Target, the probable cGMP 3',5'-cyclic phosphodiesterase subunit delta: MGTDDVAKSEKIREGFQINWLILRDADTGKILWQENKDFSCPDVEHEARVPIKILDLRAVSREINFSTVEAMENFRLDQKVLFKGRIMEEWFFEMGWVSPNTTNTWQSTIEAAPESQMMPAKVLNGNVTIETSFFDGETLISKSVVRLYYI

Starting design, a 93-residue minibinder: DLRDEILRLVLEAVRALRRELRRRRRRPRASDERILDRLKEQIKEKIKSFPGVESVDVTFRKRGGRLMLQVKILYKEKGSDDWSTLAYTIFVN

Predicted structure:
Amino acid sequence: MGTDDVAKSEKIREGFQINWLILRDADTGKILWQENKDFSCPDVEHEARVPIKILDLRAVSREINFSTVEAMENFRLDQKVLFKGRIMEEWFFEMGWVSPNTTNTWQSTIEAAPESQMMPAKVLNGNVTIETSFFDGETLISKSVVRLYYI
Amino acid sequence: DLRDEILRLVLEAVRALRRELRRRRRRPRASDERILDRLKEQIKEKIKSFPGVESVDVTFRKRGGRLMLQVKILYKEKGSDDWSTLAYTIFVN
């Protein structure tokens, strides 16, 4: 059970990658930001330089395109949004079953609360990190960190 | 594009649900569940009408005090031999 779980985690991780991420204005559909790299990689603190106007949007659409060799019974994300290391929000997303040897697009839309623009961009810039844990059920696939800059 | 059309459809449905829930000014009840069930079926029906769509799963989930809508679509693009998945997760509140 224990060593088999570690081997299972490593096998899923070896066959898993994020191919690209896109952020859009959810109202207009216009792409605001795109990067073609594996933001699930745990080896580095990733950086994302997003347009400052994203802070003024009512809603943002996030698309994650990922490939997997192994089937996953319940692909899910736990995301923590931190300001200067303090958790501000924690979000949970579940995609469920993912077929083996596929490339998939997962789109999530998050609306800001009407009063949501509490901090200015210069305060947030470089001080917001998003920690994402990628799971299949309770099996951790990868954990990564992305630092946000508003430009 | 199919992704953009479905996103617009799902967002419109969520906005309508938000308005209905605000008008009611109350905690969820049995009649609220009937509204959610009706909305799920409406979303499924509309998405199934798009070419290439094999299946649609629509679920409302509560997590950490938030209500979210999840839509999962299995489809095949014209000219492709492989199945693809689109998944949408949208917070209602």

The site lay mostly on the target's strands, around Phe92 to Met95 and Asn104 to Thr109, with Arg24, Ser61, Glu63 and several loops nearby. The binder's third strand paired with the backbone of target Thr105, Gln107 and Thr109. Its other two strands reached toward target Glu94 and Met95, while its first helix made salt bridges with target Arg24, Glu63 and Glu111. All structures and outcomes described here were predicted by a model, and none was measured in an experiment.

Trial 1 made the substitution L7W, and predicted affinity rose sharply. In the binder's first helix, Leu7 had only grazed target Gln107 and Thr109, whereas Trp7 packed against Ser61 and Gln107. The broad indole ring probably filled space that leucine could not reach, outweighing the loss of contact between binder Leu86 and target Thr105. This became the best design so far.

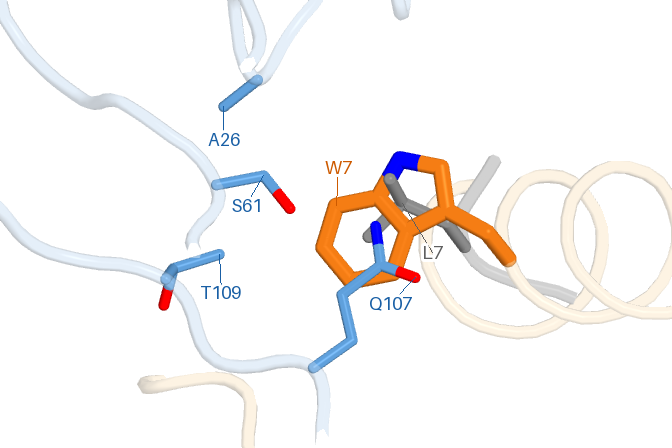
L7W beside target Ala26, Ser61, Gln107 and Thr109, with the old side chain in gray, the new one in orange and target residues in blue. These views use one predicted model apiece and draw its polar contacts as dashes; a bond that most other predictions lack is treated as absent in the text.

In trial 2, Q70P ranked worse than the best design so far and was dropped. Gln70, on the binder's second strand, had hydrogen-bonded to the backbone of target Glu94, which proline hardly reached. Proline also lacks a backbone NH and fits poorly within a sheet, so a disturbed strand may have mattered more than the missing bond.

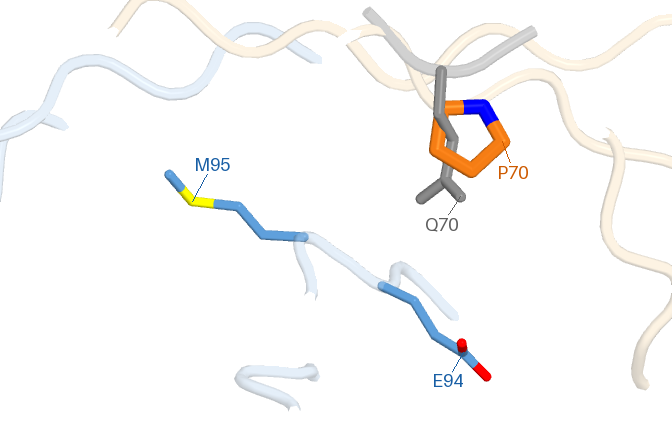
Q70P with target Glu94 and Met95.

Trial 3 tested A87Y, and computed binding went down steeply. Ala87 sat in the binder's pairing strand, against target Met95 and Trp106. Tyrosine kept these contacts and the pairing, and added packing and a hydrogen bond at target Glu94, but binder Lys72 lost its bond to the backbone of target Met95. The ring likely crowded a space suited to a methyl group, and Ala87 stayed.

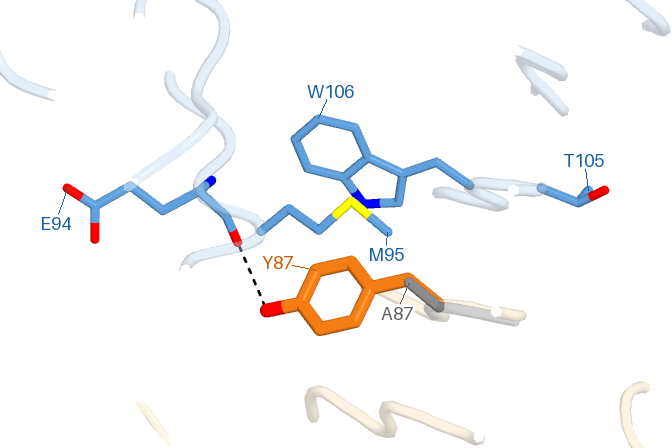
A87Y among target Glu94, Met95, Thr105 and Trp106.

The predicted effect of T85D in trial 4 was negative. Binder Thr85 had packed against target Met95 and Asn104 and hydrogen-bonded to the latter. Aspartate still touched Asn104 and paired with Thr105, but gave up both that hydrogen bond and Met95. A short, charged side chain seemed a poor neighbor for the methionine, and it was not kept.

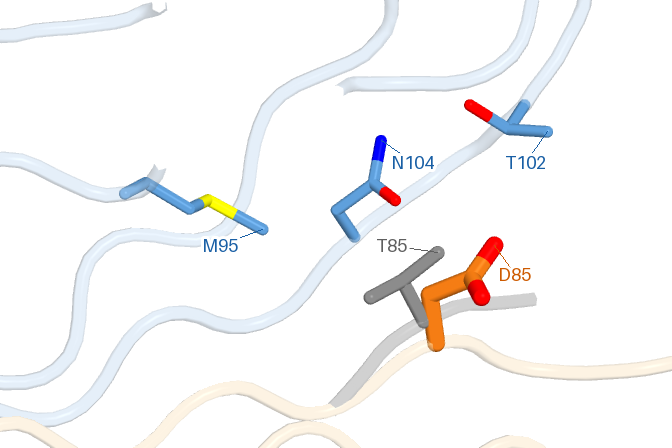
T85D next to target Met95, Thr102 and Asn104.

Trial 5, S84M, left the ranking about the same. Serine and methionine at this spot on the binder's third strand both merely brushed target Thr103, so the longer side chain apparently found nothing to cover. Ser84 remained.

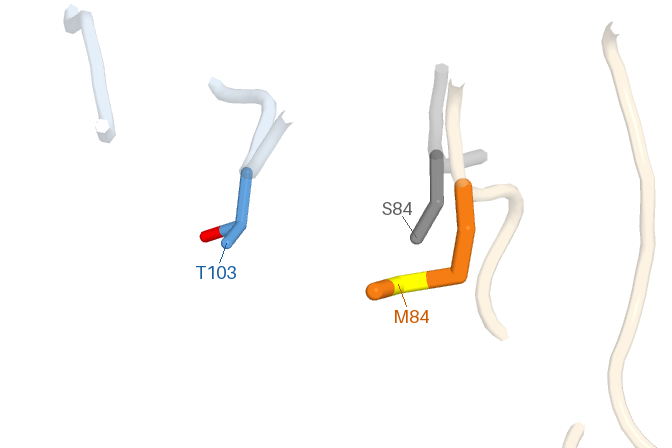
S84M and target Thr103.

Trial 6 combined R3K/D4E/T89A and was far inferior by the score. In the binder's helix, Lys3 lacked the salt bridge to target Glu63 and the packing on Thr105 that Arg3 had made, while Glu4 preserved the salt bridge to target Arg24. On the pairing strand, Ala89 kept backbone bonds to target Gln107 and Thr109 but lost threonine's hydrogen bond to Trp106 and its contact with Ser108. Either set of losses could have contributed, and all three substitutions were discarded.

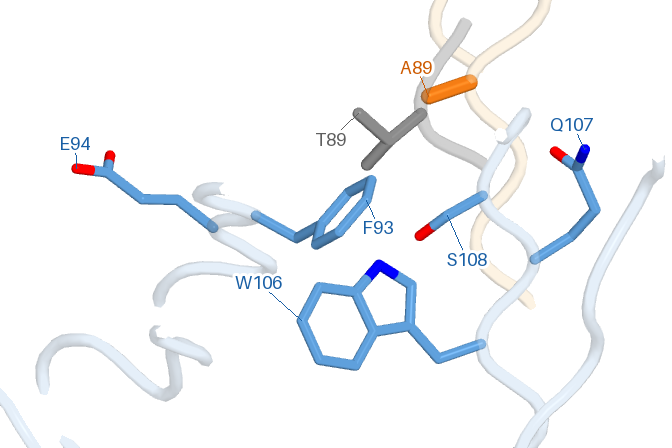
T89A with target Phe93, Glu94, Trp106, Gln107 and Ser108.

With R61N/Q70F/T89I in trial 7, predicted affinity fell a long way. Binder Asn61 lost the faint contact of Arg61 with target Glu94, and Phe70 could not replace glutamine's bond to the Glu94 backbone. Ile89 packed against target Trp106 instead of hydrogen-bonding to it, and its backbone no longer bonded to Thr109. Trading polar groups for hydrocarbon beside a strand edge may have been costly, though no single substitution could be blamed. None was retained.

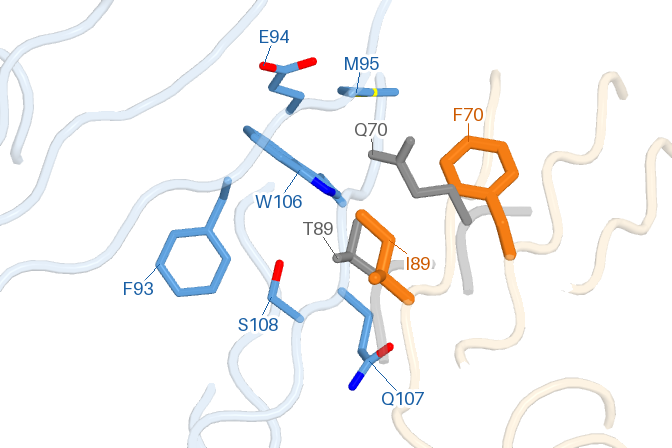
T89I and Q70F near target Phe93, Glu94, Met95, Trp106, Gln107 and Ser108.

In trial 8, T85L ranked far worse and was rejected. The model could not place this binder with confidence, so no new contacts could be read. Leucine has no counterpart to the hydroxyl with which Thr85 had bonded to target Asn104, which may have been part of the cause.

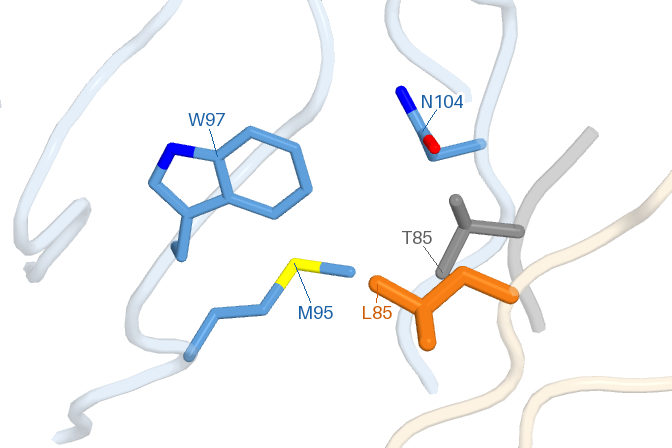
T85L with target Met95, Trp97 and Asn104.

Trial 9 introduced Q70L/L86M/A87K, and the predicted effect was strongly negative. Binder Leu70 lost glutamine's bond to target Glu94, while Met86 sat more closely against target Thr105 than leucine had. Lys87 kept alanine's contacts and added a bond to the backbone of target Met95, but brought a long, charged chain up against Met95 and Trp106. Crowding at 87 would fit the tyrosine result, although this trial did not isolate it. The set was dropped.

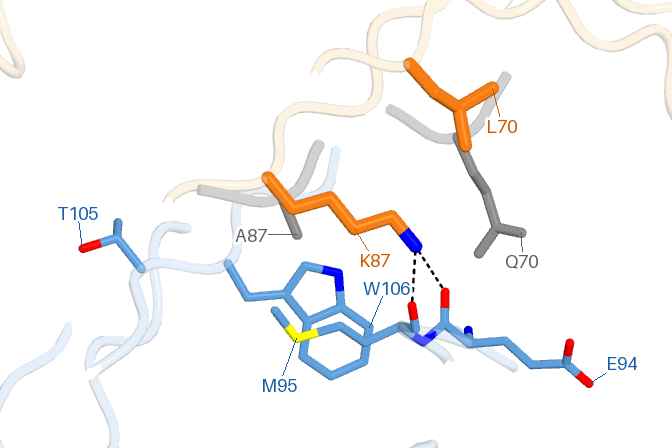
A87K and Q70L beside target Glu94, Met95, Thr105 and Trp106.

Computed binding was essentially unchanged by T89S in trial 10. Serine reproduced the hydrogen bond to target Trp106, the contact with Ser108 and the pairing with Gln107 and Thr109, although binder Phe91 came away from target Phe93. This suggested that threonine's hydroxyl mattered more than its methyl group. The best design so far kept Thr89.

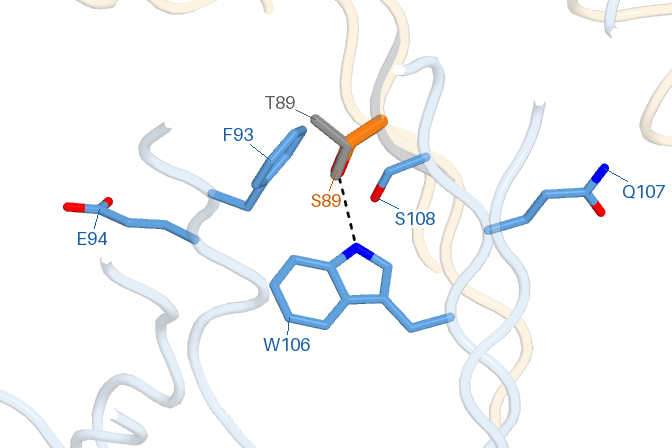
T89S among target Phe93, Glu94, Trp106, Gln107 and Ser108.

Trial 11, R66W, ranked much worse and was not carried forward. Arg66 on the binder's second strand had no stable partner in the best design so far, whereas tryptophan packed against target Trp91 and Glu111. Elsewhere, binder Arg15 lost a salt bridge to target Asp27. These changes did not clearly explain so large a fall.

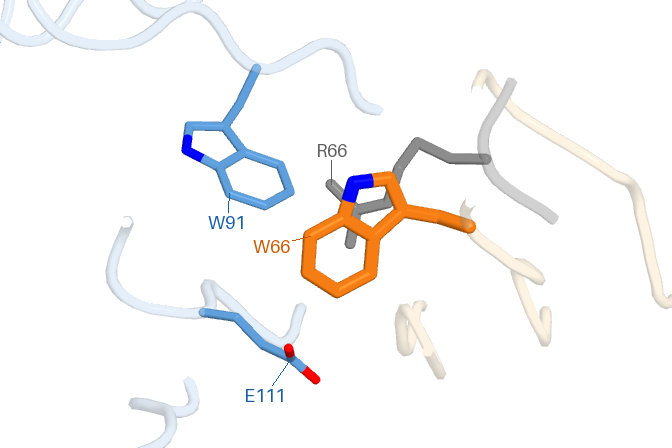
R66W with target Trp91 and Glu111.

S84I in trial 12 was level by the score, and serine was kept. Isoleucine lost even the light touch on target Thr103, again suggesting that this binder position contributed little. Binder Gln70 also lost its bond to target Glu94 at no evident cost, which pointed toward strand distortion as the reason for the earlier proline result.

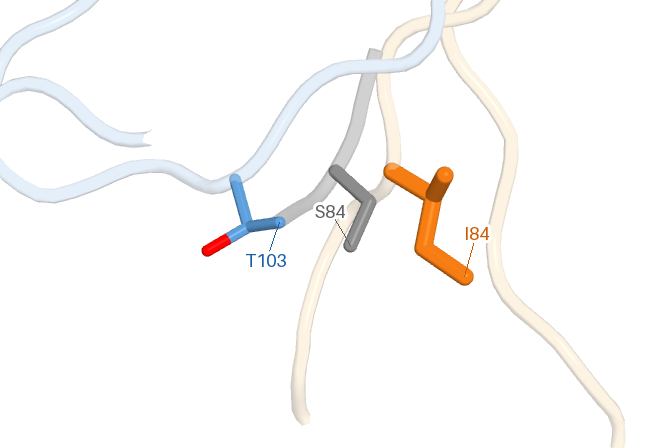
S84I and target Thr103.

In trial 13, T89L sent predicted affinity sharply down. Like isoleucine, leucine packed against target Trp106 without the hydrogen bond, and contacts with Ser108 and the Thr109 backbone disappeared. Because this substitution stood alone, it gave firmer grounds to infer that binder position 89 needed a compact polar group and that nonpolar bulk loosened the end of the pairing. Thr89 stayed.

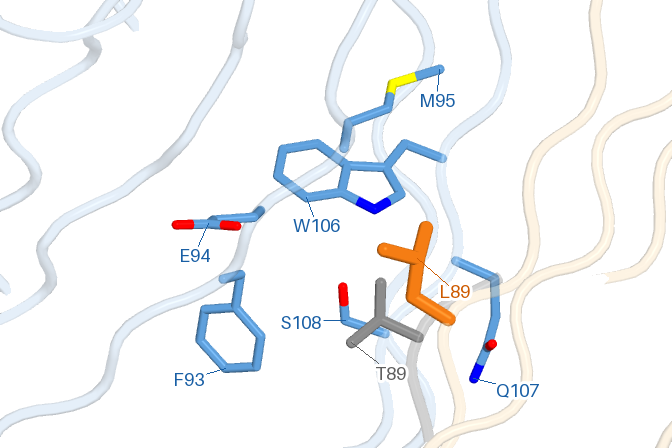
T89L near target Phe93, Glu94, Met95, Trp106, Gln107 and Ser108.

Trial 14 tried A87H, which was far inferior by the score and was set aside. Histidine showed the same packing on target Met95 and Trp106 and the same backbone pairing as alanine, so the contacts did not account for the result. Still, tyrosine and lysine had also appeared in much poorer designs, consistent with too little room at this binder position.

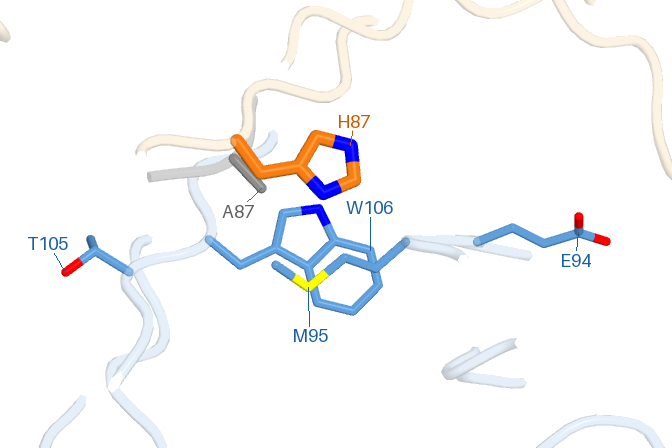
A87H among target Glu94, Met95, Thr105 and Trp106.

The predicted effect of R61D in trial 15 was neutral. Arg61 on the binder's first strand had been only marginally in touch with target Glu94, and aspartate had no lasting contact. Tolerance of a charge reversal implied that this position carried little weight. Arginine was retained.

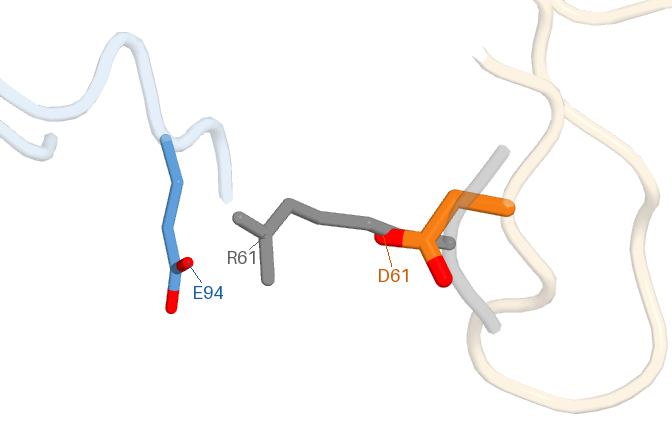
R61D and target Glu94.

Trial 16, K72G, ranked about the same and was not adopted. Glycine removed the hydrogen bonds from Lys72, on the binder's second strand, to the backbone of target Met95 and Trp97. Meanwhile binder Trp7 gained a bond to target Ala26, and binder Gln70 and Thr89 made new contacts with target Glu94. Either these compensated or the lysine's bonds had been worth little.

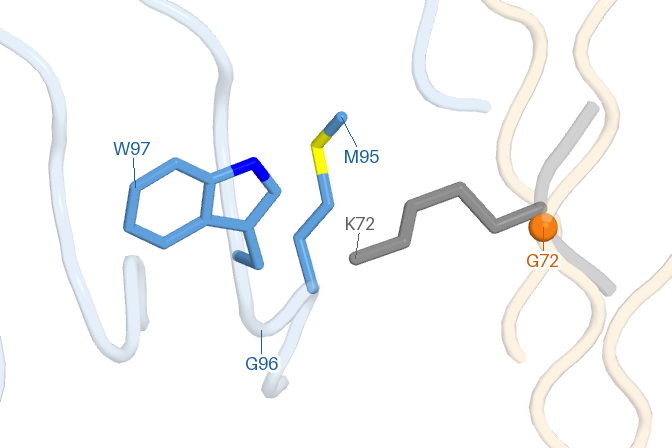
K72G beside target Met95, Gly96 and Trp97.

With T85H in trial 17, computed binding went up. Histidine preserved threonine's packing on target Met95 and Asn104 and the pairing with Thr105, and its backbone bonded to Asn104. It also reached the target's loop, lying against Val98 and Ser99 and hydrogen-bonding to both the side chain and backbone of Ser99. A ring able to pack and to form hydrogen bonds probably suited this mixed surface, where aspartate and leucine each offered only one of those qualities. His85 joined Trp7 in the best design so far.

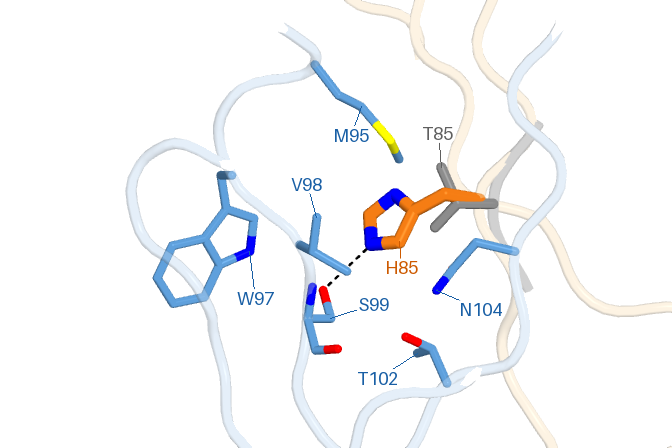
T85H with target Met95, Trp97, Val98, Ser99, Thr102 and Asn104.

Trial 18 added K72R/T89D/I90R, and the design ranked better, so all three were kept. Binder Arg72 still packed on target Met95 and bonded to the backbone of Glu94 and Met95, where lysine had reached Met95 and Trp97. Asp89 lost the contact with target Ser108 but kept the hydrogen bond to Trp106 and backbone bonds to Gln107 and Thr109, in keeping with a preference for small polar residues. Arg90 replaced isoleucine's packing on target Thr109 with a hydrogen bond and also reached the backbone of Ala26.

In the same trial, binder Trp7 left target Gln107, settled against Arg24 and Thr28 and bonded to Ser61, while the salt bridges from binder Arg3 and Arg15 to target Glu63 and Asp27 were lost. The gain could not be assigned to any one substitution.

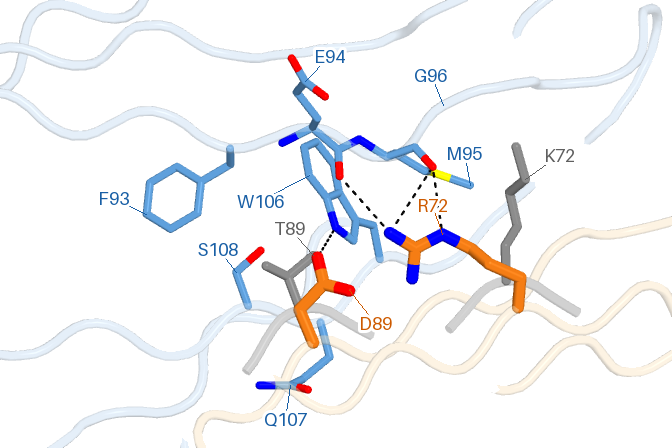
T89D and K72R near target Phe93, Glu94, Met95, Gly96, Trp106, Gln107 and Ser108.

The best design overall carried L7W/K72R/T85H/T89D/I90R. It ranked far better than the starting design, and its interface was predicted with confidence.

Final design: DLRDEIWRLVLEAVRALRRELRRRRRRPRASDERILDRLKEQIKEKIKSFPGVESVDVTFRKRGGRLMLQVRILYKEKGSDDWSHLAYDRFVN

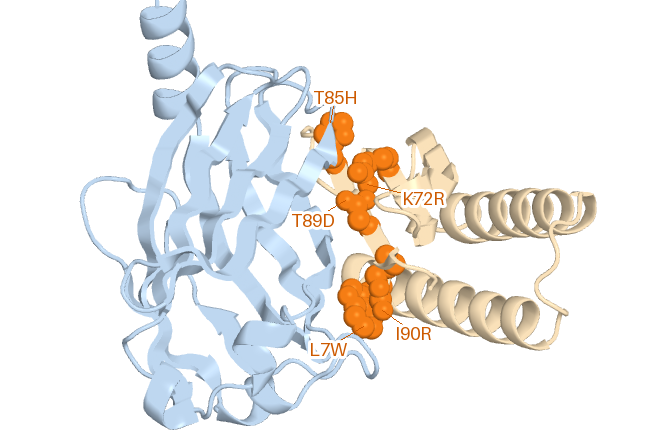
The whole final complex, with the target in pale blue, the binder in pale orange and the side chains that differ from the start as orange spheres.

For this target, the predictions favored a binder strand paired along target Thr105 to Thr109, with three side chains fitted closely to their surroundings. Binder position 85 did best with histidine, which both packed and hydrogen-bonded between target Met95, Ser99 and Asn104. Position 87 did best as a small alanine against target Met95 and Trp106. Position 89 called for a compact hydrogen-bonding partner for target Trp106: threonine, serine or, in the one combination tested, aspartate. On the helix, the largest predicted gain came from tryptophan at position 7, which finally lay against target Arg24, Ala26, Thr28, Gly29 and Ser61. Arginines at binder positions 72 and 90 were favored only as part of a group, and positions 61 and 84 were tolerant of the changes tried.

The predictions argued against larger residues at binder position 87, nonpolar ones at 89, leucine or aspartate at 85, proline at 70 and tryptophan at 66. Extra contacts alone did not raise predicted affinity, and the favored side chains were those that appeared to fit the available space while leaving the strand pairing and its neighboring hydrogen bonds intact.